Student: What is the starting design, and how does it sit on its target?

Tutor: It is an antibody Fv against a DUF2187 domain-containing protein.

Target: MSEENREEKKKKFGFYHRKGEKIKVVFKDGKAVTGTLLWVPPYEVIIETEDGKELTIFKHAIKYVYVLD

Starting design: VH: QVQLVQSGAEVKKPGASVKVSCKASGYSSEPYALSWVRQAPGQGIEWMGWIISEAGDTNYAQKVQGRVTMTTDRSTSTAYMDLRSLRSDDTAVYYCARFKRIIIVNNKIYYRRDVWGQGTTVTVSS VL: DVVMTQSPLSLPVTLGQPASISCRSSQSLVISFGNNYLNWFQQRPGQSPRRLIYKASNRLSGVPDRFSGSGSGTDFTLKISRVEAEDVGFYYCMQSLSDSYTFGGGTKVEIK

Backbone model:
Amino acid sequence: MSEENREEKKKKFGFYHRKGEKIKVVFKDGKAVTGTLLWVPPYEVIIETEDGKELTIFKHAIKYVYVLD
Amino acid sequence: QVQLVQSGAEVKKPGASVKVSCKASGYSSEPYALSWVRQAPGQGIEWMGWIISEAGDTNYAQKVQGRVTMTTDRSTSTAYMDLRSLRSDDTAVYYCARFKRIIIVNNKIYYRRDVWGQGTTVTVSS
Amino acid sequence: DVVMTQSPLSLPVTLGQPASISCRSSQSLVISFGNNYLNWFQQRPGQSPRRLIYKASNRLSGVPDRFSGSGSGTDFTLKISRVEAEDVGFYYCMQSLSDSYTFGGGTKVEIK
């Protein structure tokens, strides 16, 4: 994965200030899910899917996350 | 510094297929998180779909659903849009684009800026 | 699909004067935490499109501050506070609330 660190100086970490953002979570098996970020406990990411279901995702299953515009 | 370079212009007959390529160059080697749009002559922009992973997580616009396939080849940093059963109203300039994203990998945050390909003219005529 | 309606279709403007473009969506573009998933694009003659605004009011890096976006829900506005010659071209709104993005029909900005 290449890096484009244009805004790196903003010093944002992980999911900081990302609650309420629409995100796409890409799993290590290549599958993905989209939802609104609700809460980030120490070992999980909790989202609300488009059909209104709350989904708990364990962080160790995640390859990477896109924050969507 | 990152560029998306698209394949050259195509002239096709109705019923044929076209496969447009979009190669990432520069520091980026990740072409598979892309949108495809098109613009018919004198017309507005129409979104065709996006592909987010090499495993084929895709979403296509309803108008082209069933006729389009979007893929990536990680080894060449190239994405493809294959449009089948061409009609004259598929005549357009086709663009690939990577929209601004925040990517979180191993607790690190990466920022990506918007990048657009130069466009590929596809002409469908009998 | 979410239908995006722009007005006006053509907007002749005097250099240095403001311009305002309206975009209306067939569905609300706001979700739980108040984010409005509405984007504005510019396409100068002969160029690829470029995005100016995301989430209704946020300028992308490198976009001059004379461009501003506002609105919420179904009604959105792009304003250019002082039109410059380089602002000639087409402007499009696009919703990104759904995974099936849709564009407005476009507005041509030209100097009169």

Numbering runs sequentially along each chain, and residues without a VH or VL label are the target's. All structures and binding effects here are computed, with none measured. CDR-H3 runs along the target's Tyr64 to Val67 strand, forming backbone hydrogen bonds, while VH Trp50 and VH Ile52 rest against Lys24. VL covers Gly20 to Lys22 and the terminal Asp69.

Student: What happens with VH R101K + VL D99G?

Tutor: The pair is predicted to impair binding. VH Arg101 lay against Tyr66, and VL Asp99 formed salt bridges with Lys22 and Lys24. Glycine cannot supply that charge, but without a reliable pose the cause stays open.

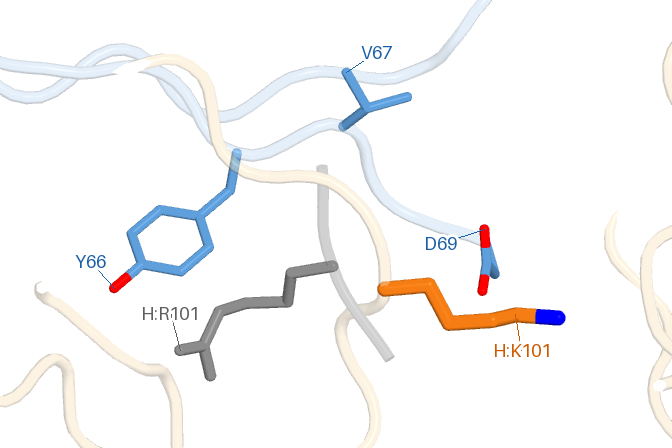
VH R101K near target Tyr66, Val67 and Asp69, with the old side chain gray, the new orange and the target blue. Throughout, dashed lines are the polar contacts of just the one model drawn; the text goes by what most predictions agree on, which may be fewer bonds.

Student: And VH Y32F + VH I103V?

Tutor: A predicted gain, so both swaps carry forward. VH 32 gives up a marginal touch on Tyr66, and the smaller VH Val103 still packs against Tyr64 and Tyr66. These contacts don't explain the improvement.

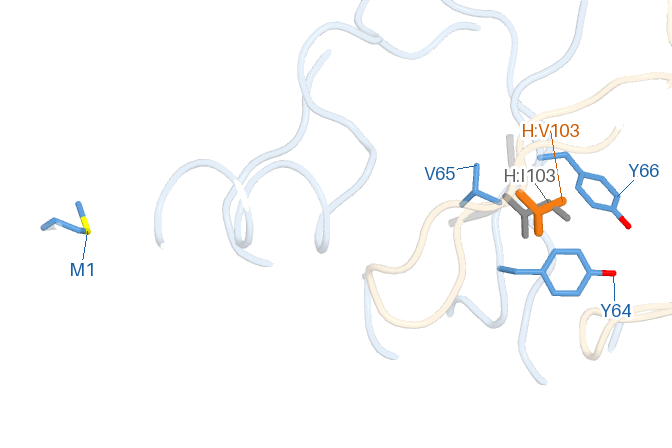
VH I103V beside target Tyr64, Val65 and Tyr66.

Student: What about VH S29T + VH K100R + VH I104F + VL N35I?

Tutor: The calculation favors it, making it the best design so far. VH Arg100 keeps the salt bridge to Asp69 and adds packing. VH Phe104 retains Gly14, Phe15 and the backbone bond to Val65 while reaching Val67, so its ring may fill this hydrophobic patch better. VL Ile35 settles against Glu21, and VH 29 stays out of contact. No swap can take sole credit.

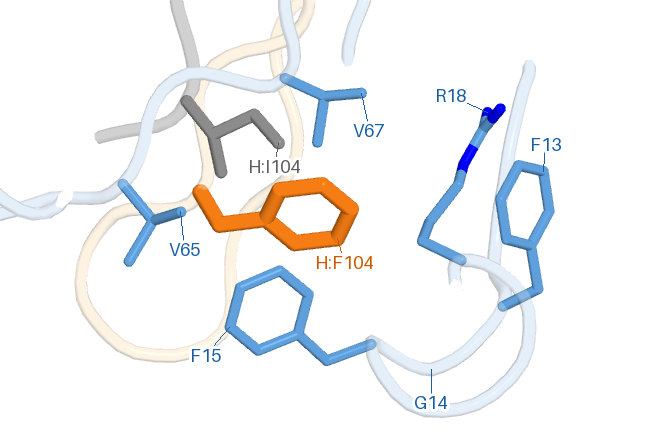
VH I104F among target Gly14, Phe15, Val65 and Val67.

Student: How does VH E54D + VH I102V fare?

Tutor: It is a large predicted loss, with no dependable pose. VH Glu54 paired with Lys63, and VH Ile102 bonded backbone to backbone with Val67. Both side chains shrink by a carbon, and aspartate may fall short of the lysine.

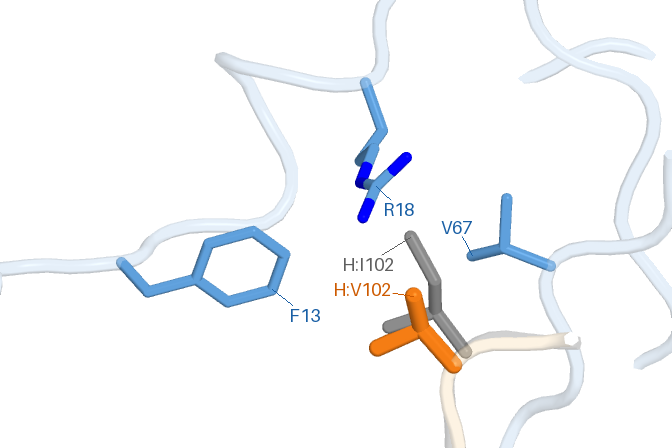
VH I102V near target Phe13, Arg18 and Val67.

Student: And VH G56S + VL I31N?

Tutor: This is expected to be a stronger binder and becomes the best design so far. VL 31 trades packing on Lys22 and Thr36 for a hydrogen bond to the Gly20 backbone, which plausibly suits a polar side chain. VL Phe33 gains Leu38. VH Ser56 only grazes Gly30, and VH Ser53 loses its bond there.

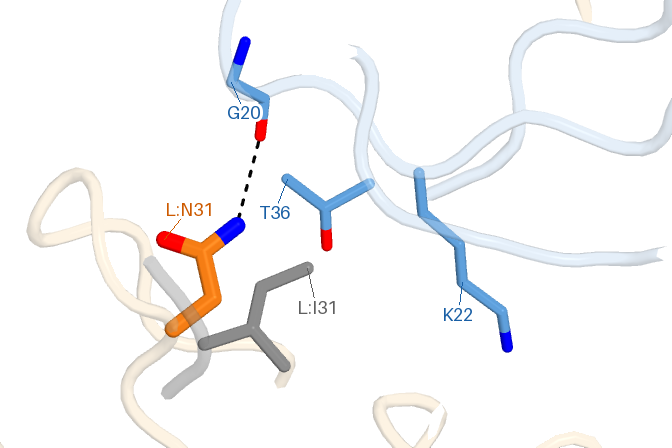
VL I31N beside target Gly20, Lys22 and Thr36.

Student: What of VH E54G + VH R100E + VH Y110L + VL Y37V?

Tutor: The calculation strongly disfavors it and finds no convincing pose. The swaps remove the partners of Lys63 and Asp69, along with the VL Tyr37 hydroxyl that bonded to the Lys22 backbone. VH Glu100 might also repel Asp69. VH Tyr110 only brushed Arg6.

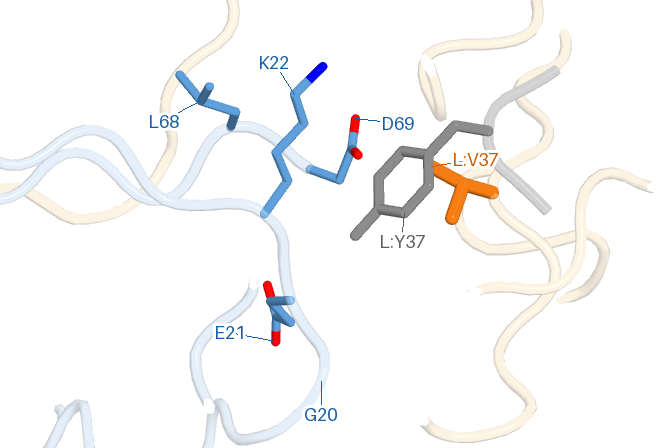
VL Y37V near target Glu21, Lys22 and Asp69.

Student: Then VH Y111F + VL S96A?

Tutor: Binding is predicted to be impaired. Each swap deletes a hydroxyl. VH 111 hardly meets the target either way, whereas VL 96 loses its hydrogen bond to the Asp69 backbone, the likelier cost.

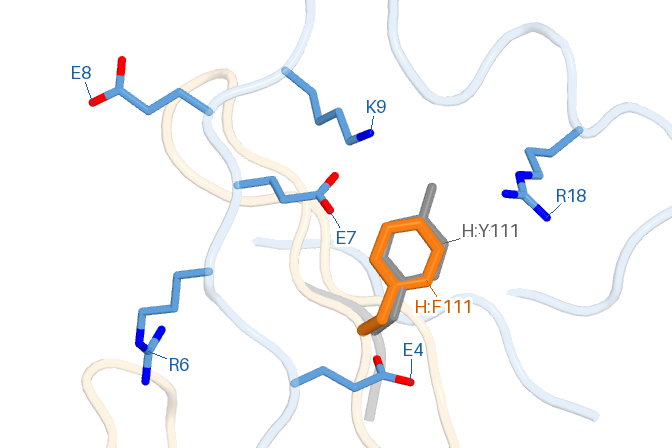
VH Y111F near target Glu4, Glu8 and Arg18.

Student: And VH R100Y + VH R101M + VH F104Y + VH R112Y?

Tutor: A much weaker binder is expected. VH Tyr104 adds a hydrogen bond to Arg18, but VH 100 loses its salt bridge to Asp69, VH 101 its packing on Leu68, and VH 112 its bond to Asn5. Removing these arginines probably outweighs the new contact.

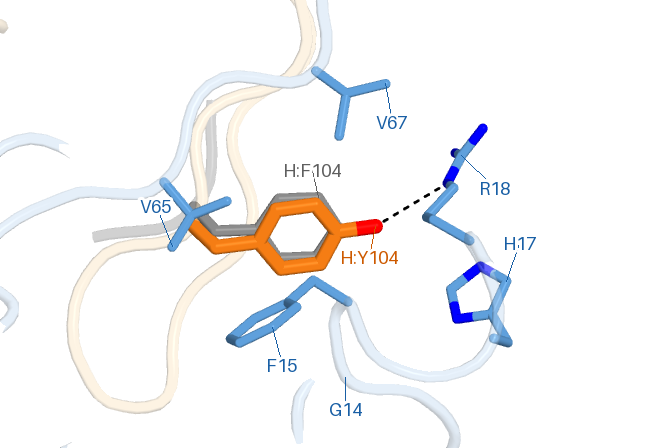
VH F104Y among target Phe15, Arg18 and Val67.

Student: What about VH I102V + VH R112Y?

Tutor: That gives a predicted loss. VH Val102 keeps the backbone bond to Val67, while VH Tyr112 leaves Asn5 and finds no lasting partner. Since a pose survives with this valine, VH E54D looks more suspect in the earlier pairing.

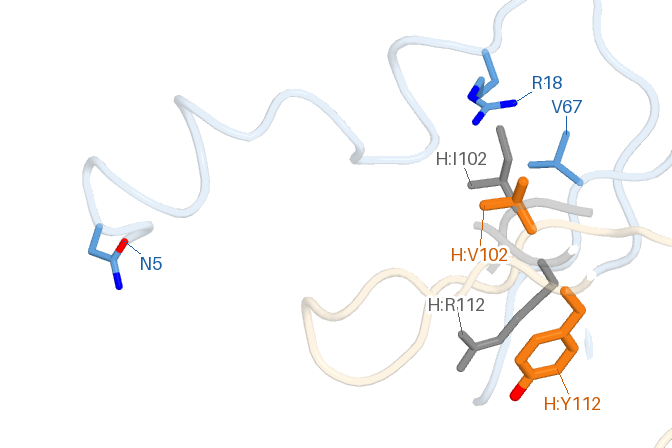
VH I102V + VH R112Y with target Asn5, Arg18 and Val67.

Student: And VH R101G + VH I102V?

Tutor: It is disfavored by the calculation. The Val67 bond persists, but glycine cannot replace the long arginine side chain lying across Tyr66 and Leu68. The valine may also contribute, since every design carrying it falls behind.

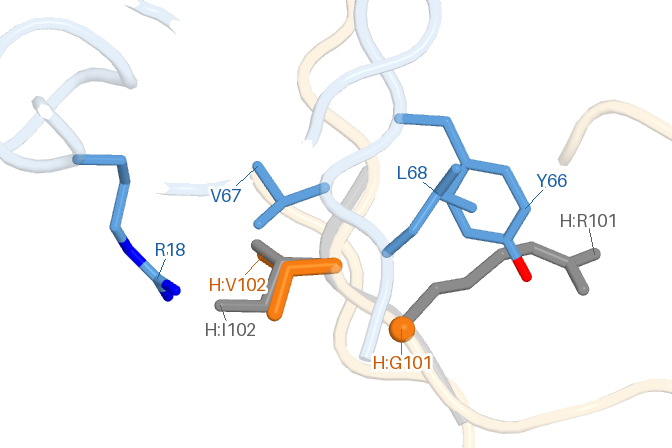
VH R101G + VH I102V beside target Tyr66, Val67 and Leu68.

Student: How about VH A55I + VL D99S?

Tutor: Predicted binding is about unchanged, so neither swap is kept. VH Ile55 sits more closely against Gly30. VL Ser99 gives up Lys24 and Thr34, but replaces a like-charge encounter with Glu50 with a hydrogen bond. These effects may cancel.

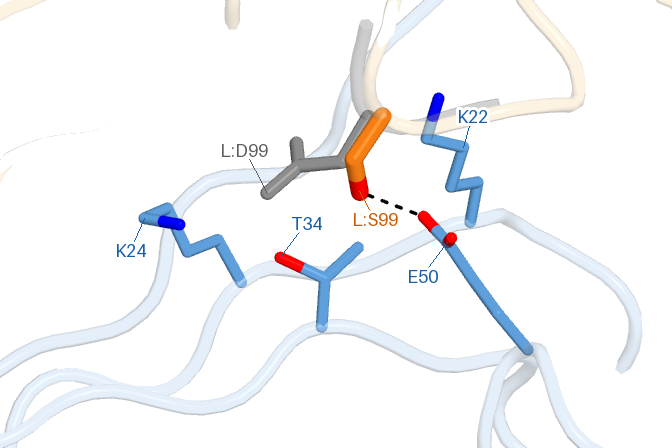
VL D99S among target Lys24, Thr34 and Glu50.

Student: And VH R101I + VL Y37E?

Tutor: They are predicted to impair binding greatly. VH Ile101 still covers Tyr66 and Leu68, but VL Glu37 abandons the tyrosine's contacts with Lys22 and Asp69. An acid near Asp69 is probably a poor match.

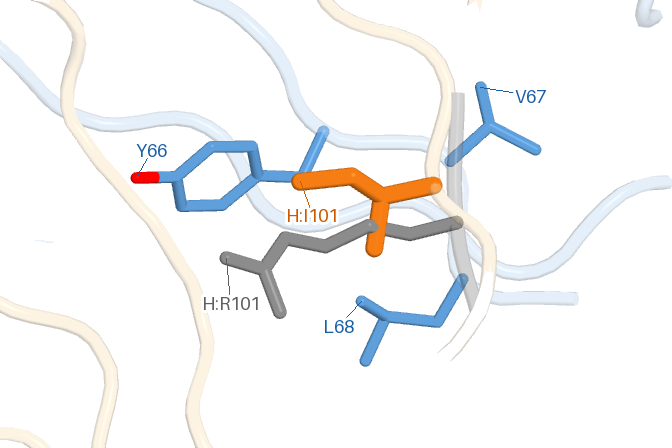
VH R101I beside target Tyr66, Val67 and Leu68.

Student: What does VH Y111A + VL F33Q do?

Tutor: The prediction hardly moves, and the best design so far stands. VH 111 remains peripheral. VL Gln33 keeps Gly20 but lets go of Lys19, Thr36 and Leu38, while VL Lys55 gains a salt bridge to Asp69. The ring at VL 33 seems dispensable here.

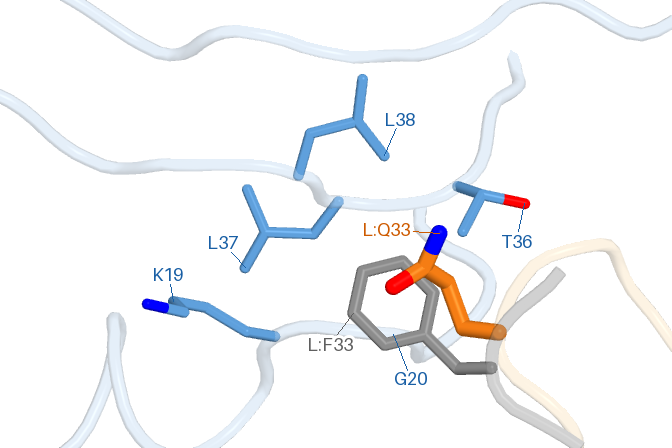
VL F33Q near target Gly20, Thr36 and Leu38.

Student: And VL F33P + VL Y37L?

Tutor: The predicted loss is large. VL Pro33 retains only Gly20, as the tolerated glutamine did, and VL Leu37 holds neither Lys22 nor Asp69. That points toward VL 37, although proline could also distort the loop.

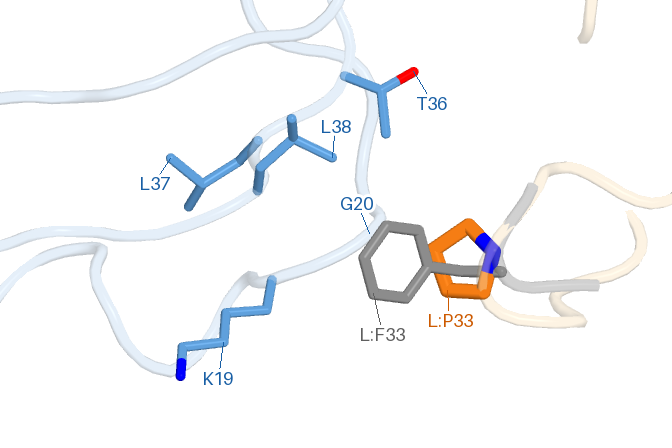
VL F33P near target Gly20, Thr36 and Leu38.

Student: What about VH E54L + VL F33D + VL I35W + VL S96N?

Tutor: It is expected to bind far more weakly. VH Leu54 cannot form the Lys63 salt bridge, VL Asp33 lies against the like-charged Glu21, and VL Trp35 makes no stable contact. VL Asn96 loses the bonds to Lys22 and Asp69, as VL Tyr37 loses its bond to Lys22. The blame cannot be divided.

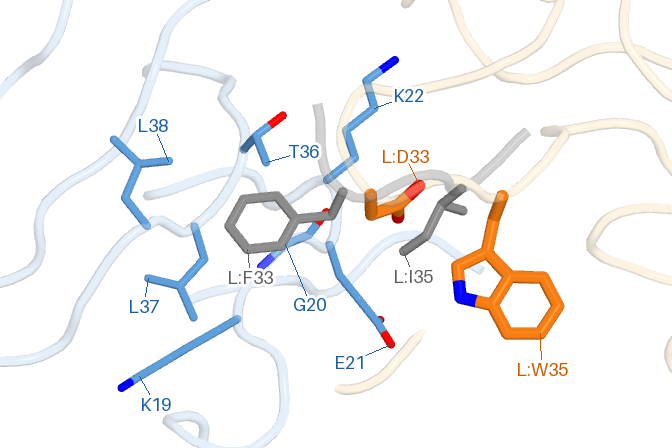
VL F33D + VL I35W near target Gly20, Glu21 and Leu38.

Student: And VH R100K + VL Y37V?

Tutor: This pair is heavily disfavored by the calculation. VH Lys100 keeps the Asp69 salt bridge without the packing, and VL Val37 loses both Lys22 and Asp69. Loosening both contacts with the target's terminus may be the trouble.

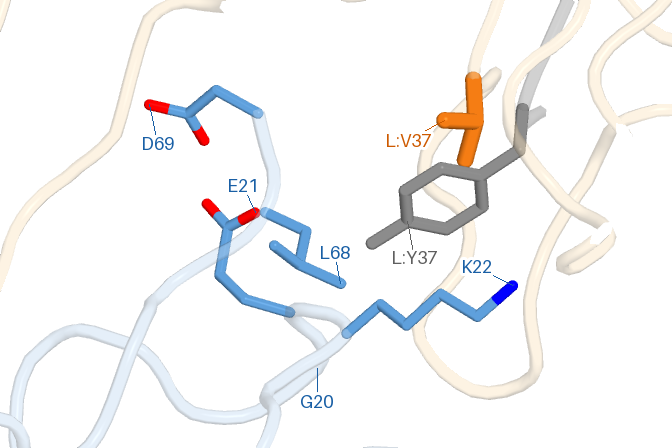
VL Y37V beside target Lys22, Leu68 and Asp69.

Student: How does VH D57T + VL Y37A fare?

Tutor: Predicted binding stays about level, and the swaps are not adopted. VH 57 exchanges its Lys24 salt bridge for a bond to the Gly30 backbone. VL Ala37 only skims Asp69, but VL Arg51 forms a salt bridge there, perhaps compensating. Lost tyrosine contacts alone therefore cannot explain the other VL 37 results, where the replacement's shape or charge, or the accompanying swaps, may matter.

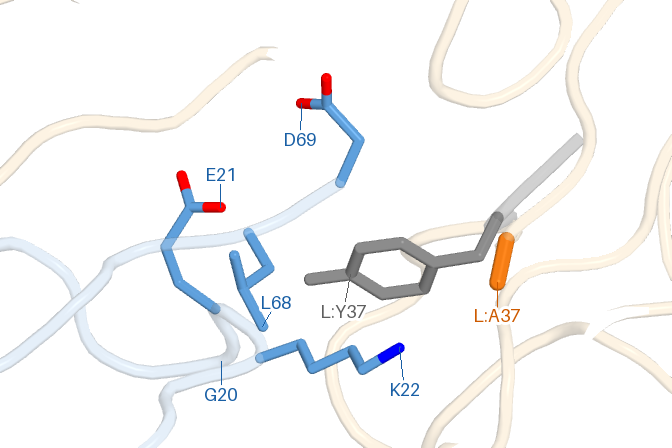
VL Y37A beside target Lys22, Leu68 and Asp69.

Student: And VH I109F + VH R112S?

Tutor: Binding is predicted to be sharply impaired. VH Phe109 reaches Gly14 and Phe15, but VH Phe104 loses Gly14, suggesting that the rings compete. VH Ser112 also drops the bond to Asn5.

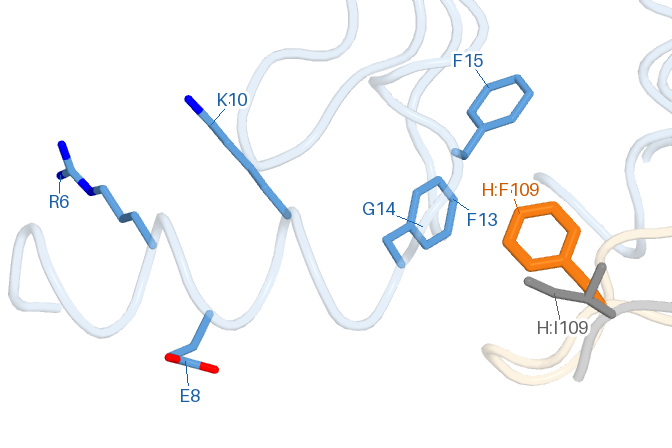
VH I109F near target Phe13, Gly14 and Phe15.

Student: Which design comes out best?

Tutor: The one combining VH S29T + Y32F + G56S + K100R + I103V + I104F with VL I31N + N35I. It is predicted to bind far better than the start, with moderate confidence in the modelled interface.

Final design: VH: QVQLVQSGAEVKKPGASVKVSCKASGYSTEPFALSWVRQAPGQGIEWMGWIISEASDTNYAQKVQGRVTMTTDRSTSTAYMDLRSLRSDDTAVYYCARFRRIVFVNNKIYYRRDVWGQGTTVTVSS VL: DVVMTQSPLSLPVTLGQPASISCRSSQSLVNSFGINYLNWFQQRPGQSPRRLIYKASNRLSGVPDRFSGSGSGTDFTLKISRVEAEDVGFYYCMQSLSDSYTFGGGTKVEIK

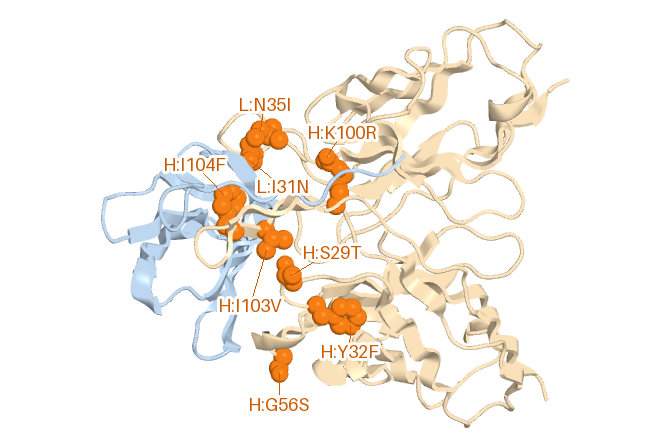
The final complex, with the target pale blue, the binder pale orange and side chains that differ from the start as orange spheres.

Student: So what does this target want from a binder?

Tutor: The predictions favor a CDR-H3 that pairs with the backbone at Val65 and Val67, with isoleucine at VH 102, valine at VH 103 against Tyr66, and phenylalanine at VH 104 over Gly14 and Phe15. Around it, they favor arginines at VH 100 for Asp69, VH 101 for Tyr66 and Leu68, and VH 112 for Asn5, plus glutamate at VH 54 for Lys63. In VL, they favor hydrogen bonds to the target backbone from Asn31, Tyr37 and Ser96.

Designs are disfavored when they put acids near Asp69 or Glu21, a second ring beside VH Phe104, or valine or leucine at VL 37. VH 55, VH 111 and VL 99 accept some change. Because the swaps all come in groups, each single-position preference remains an inference.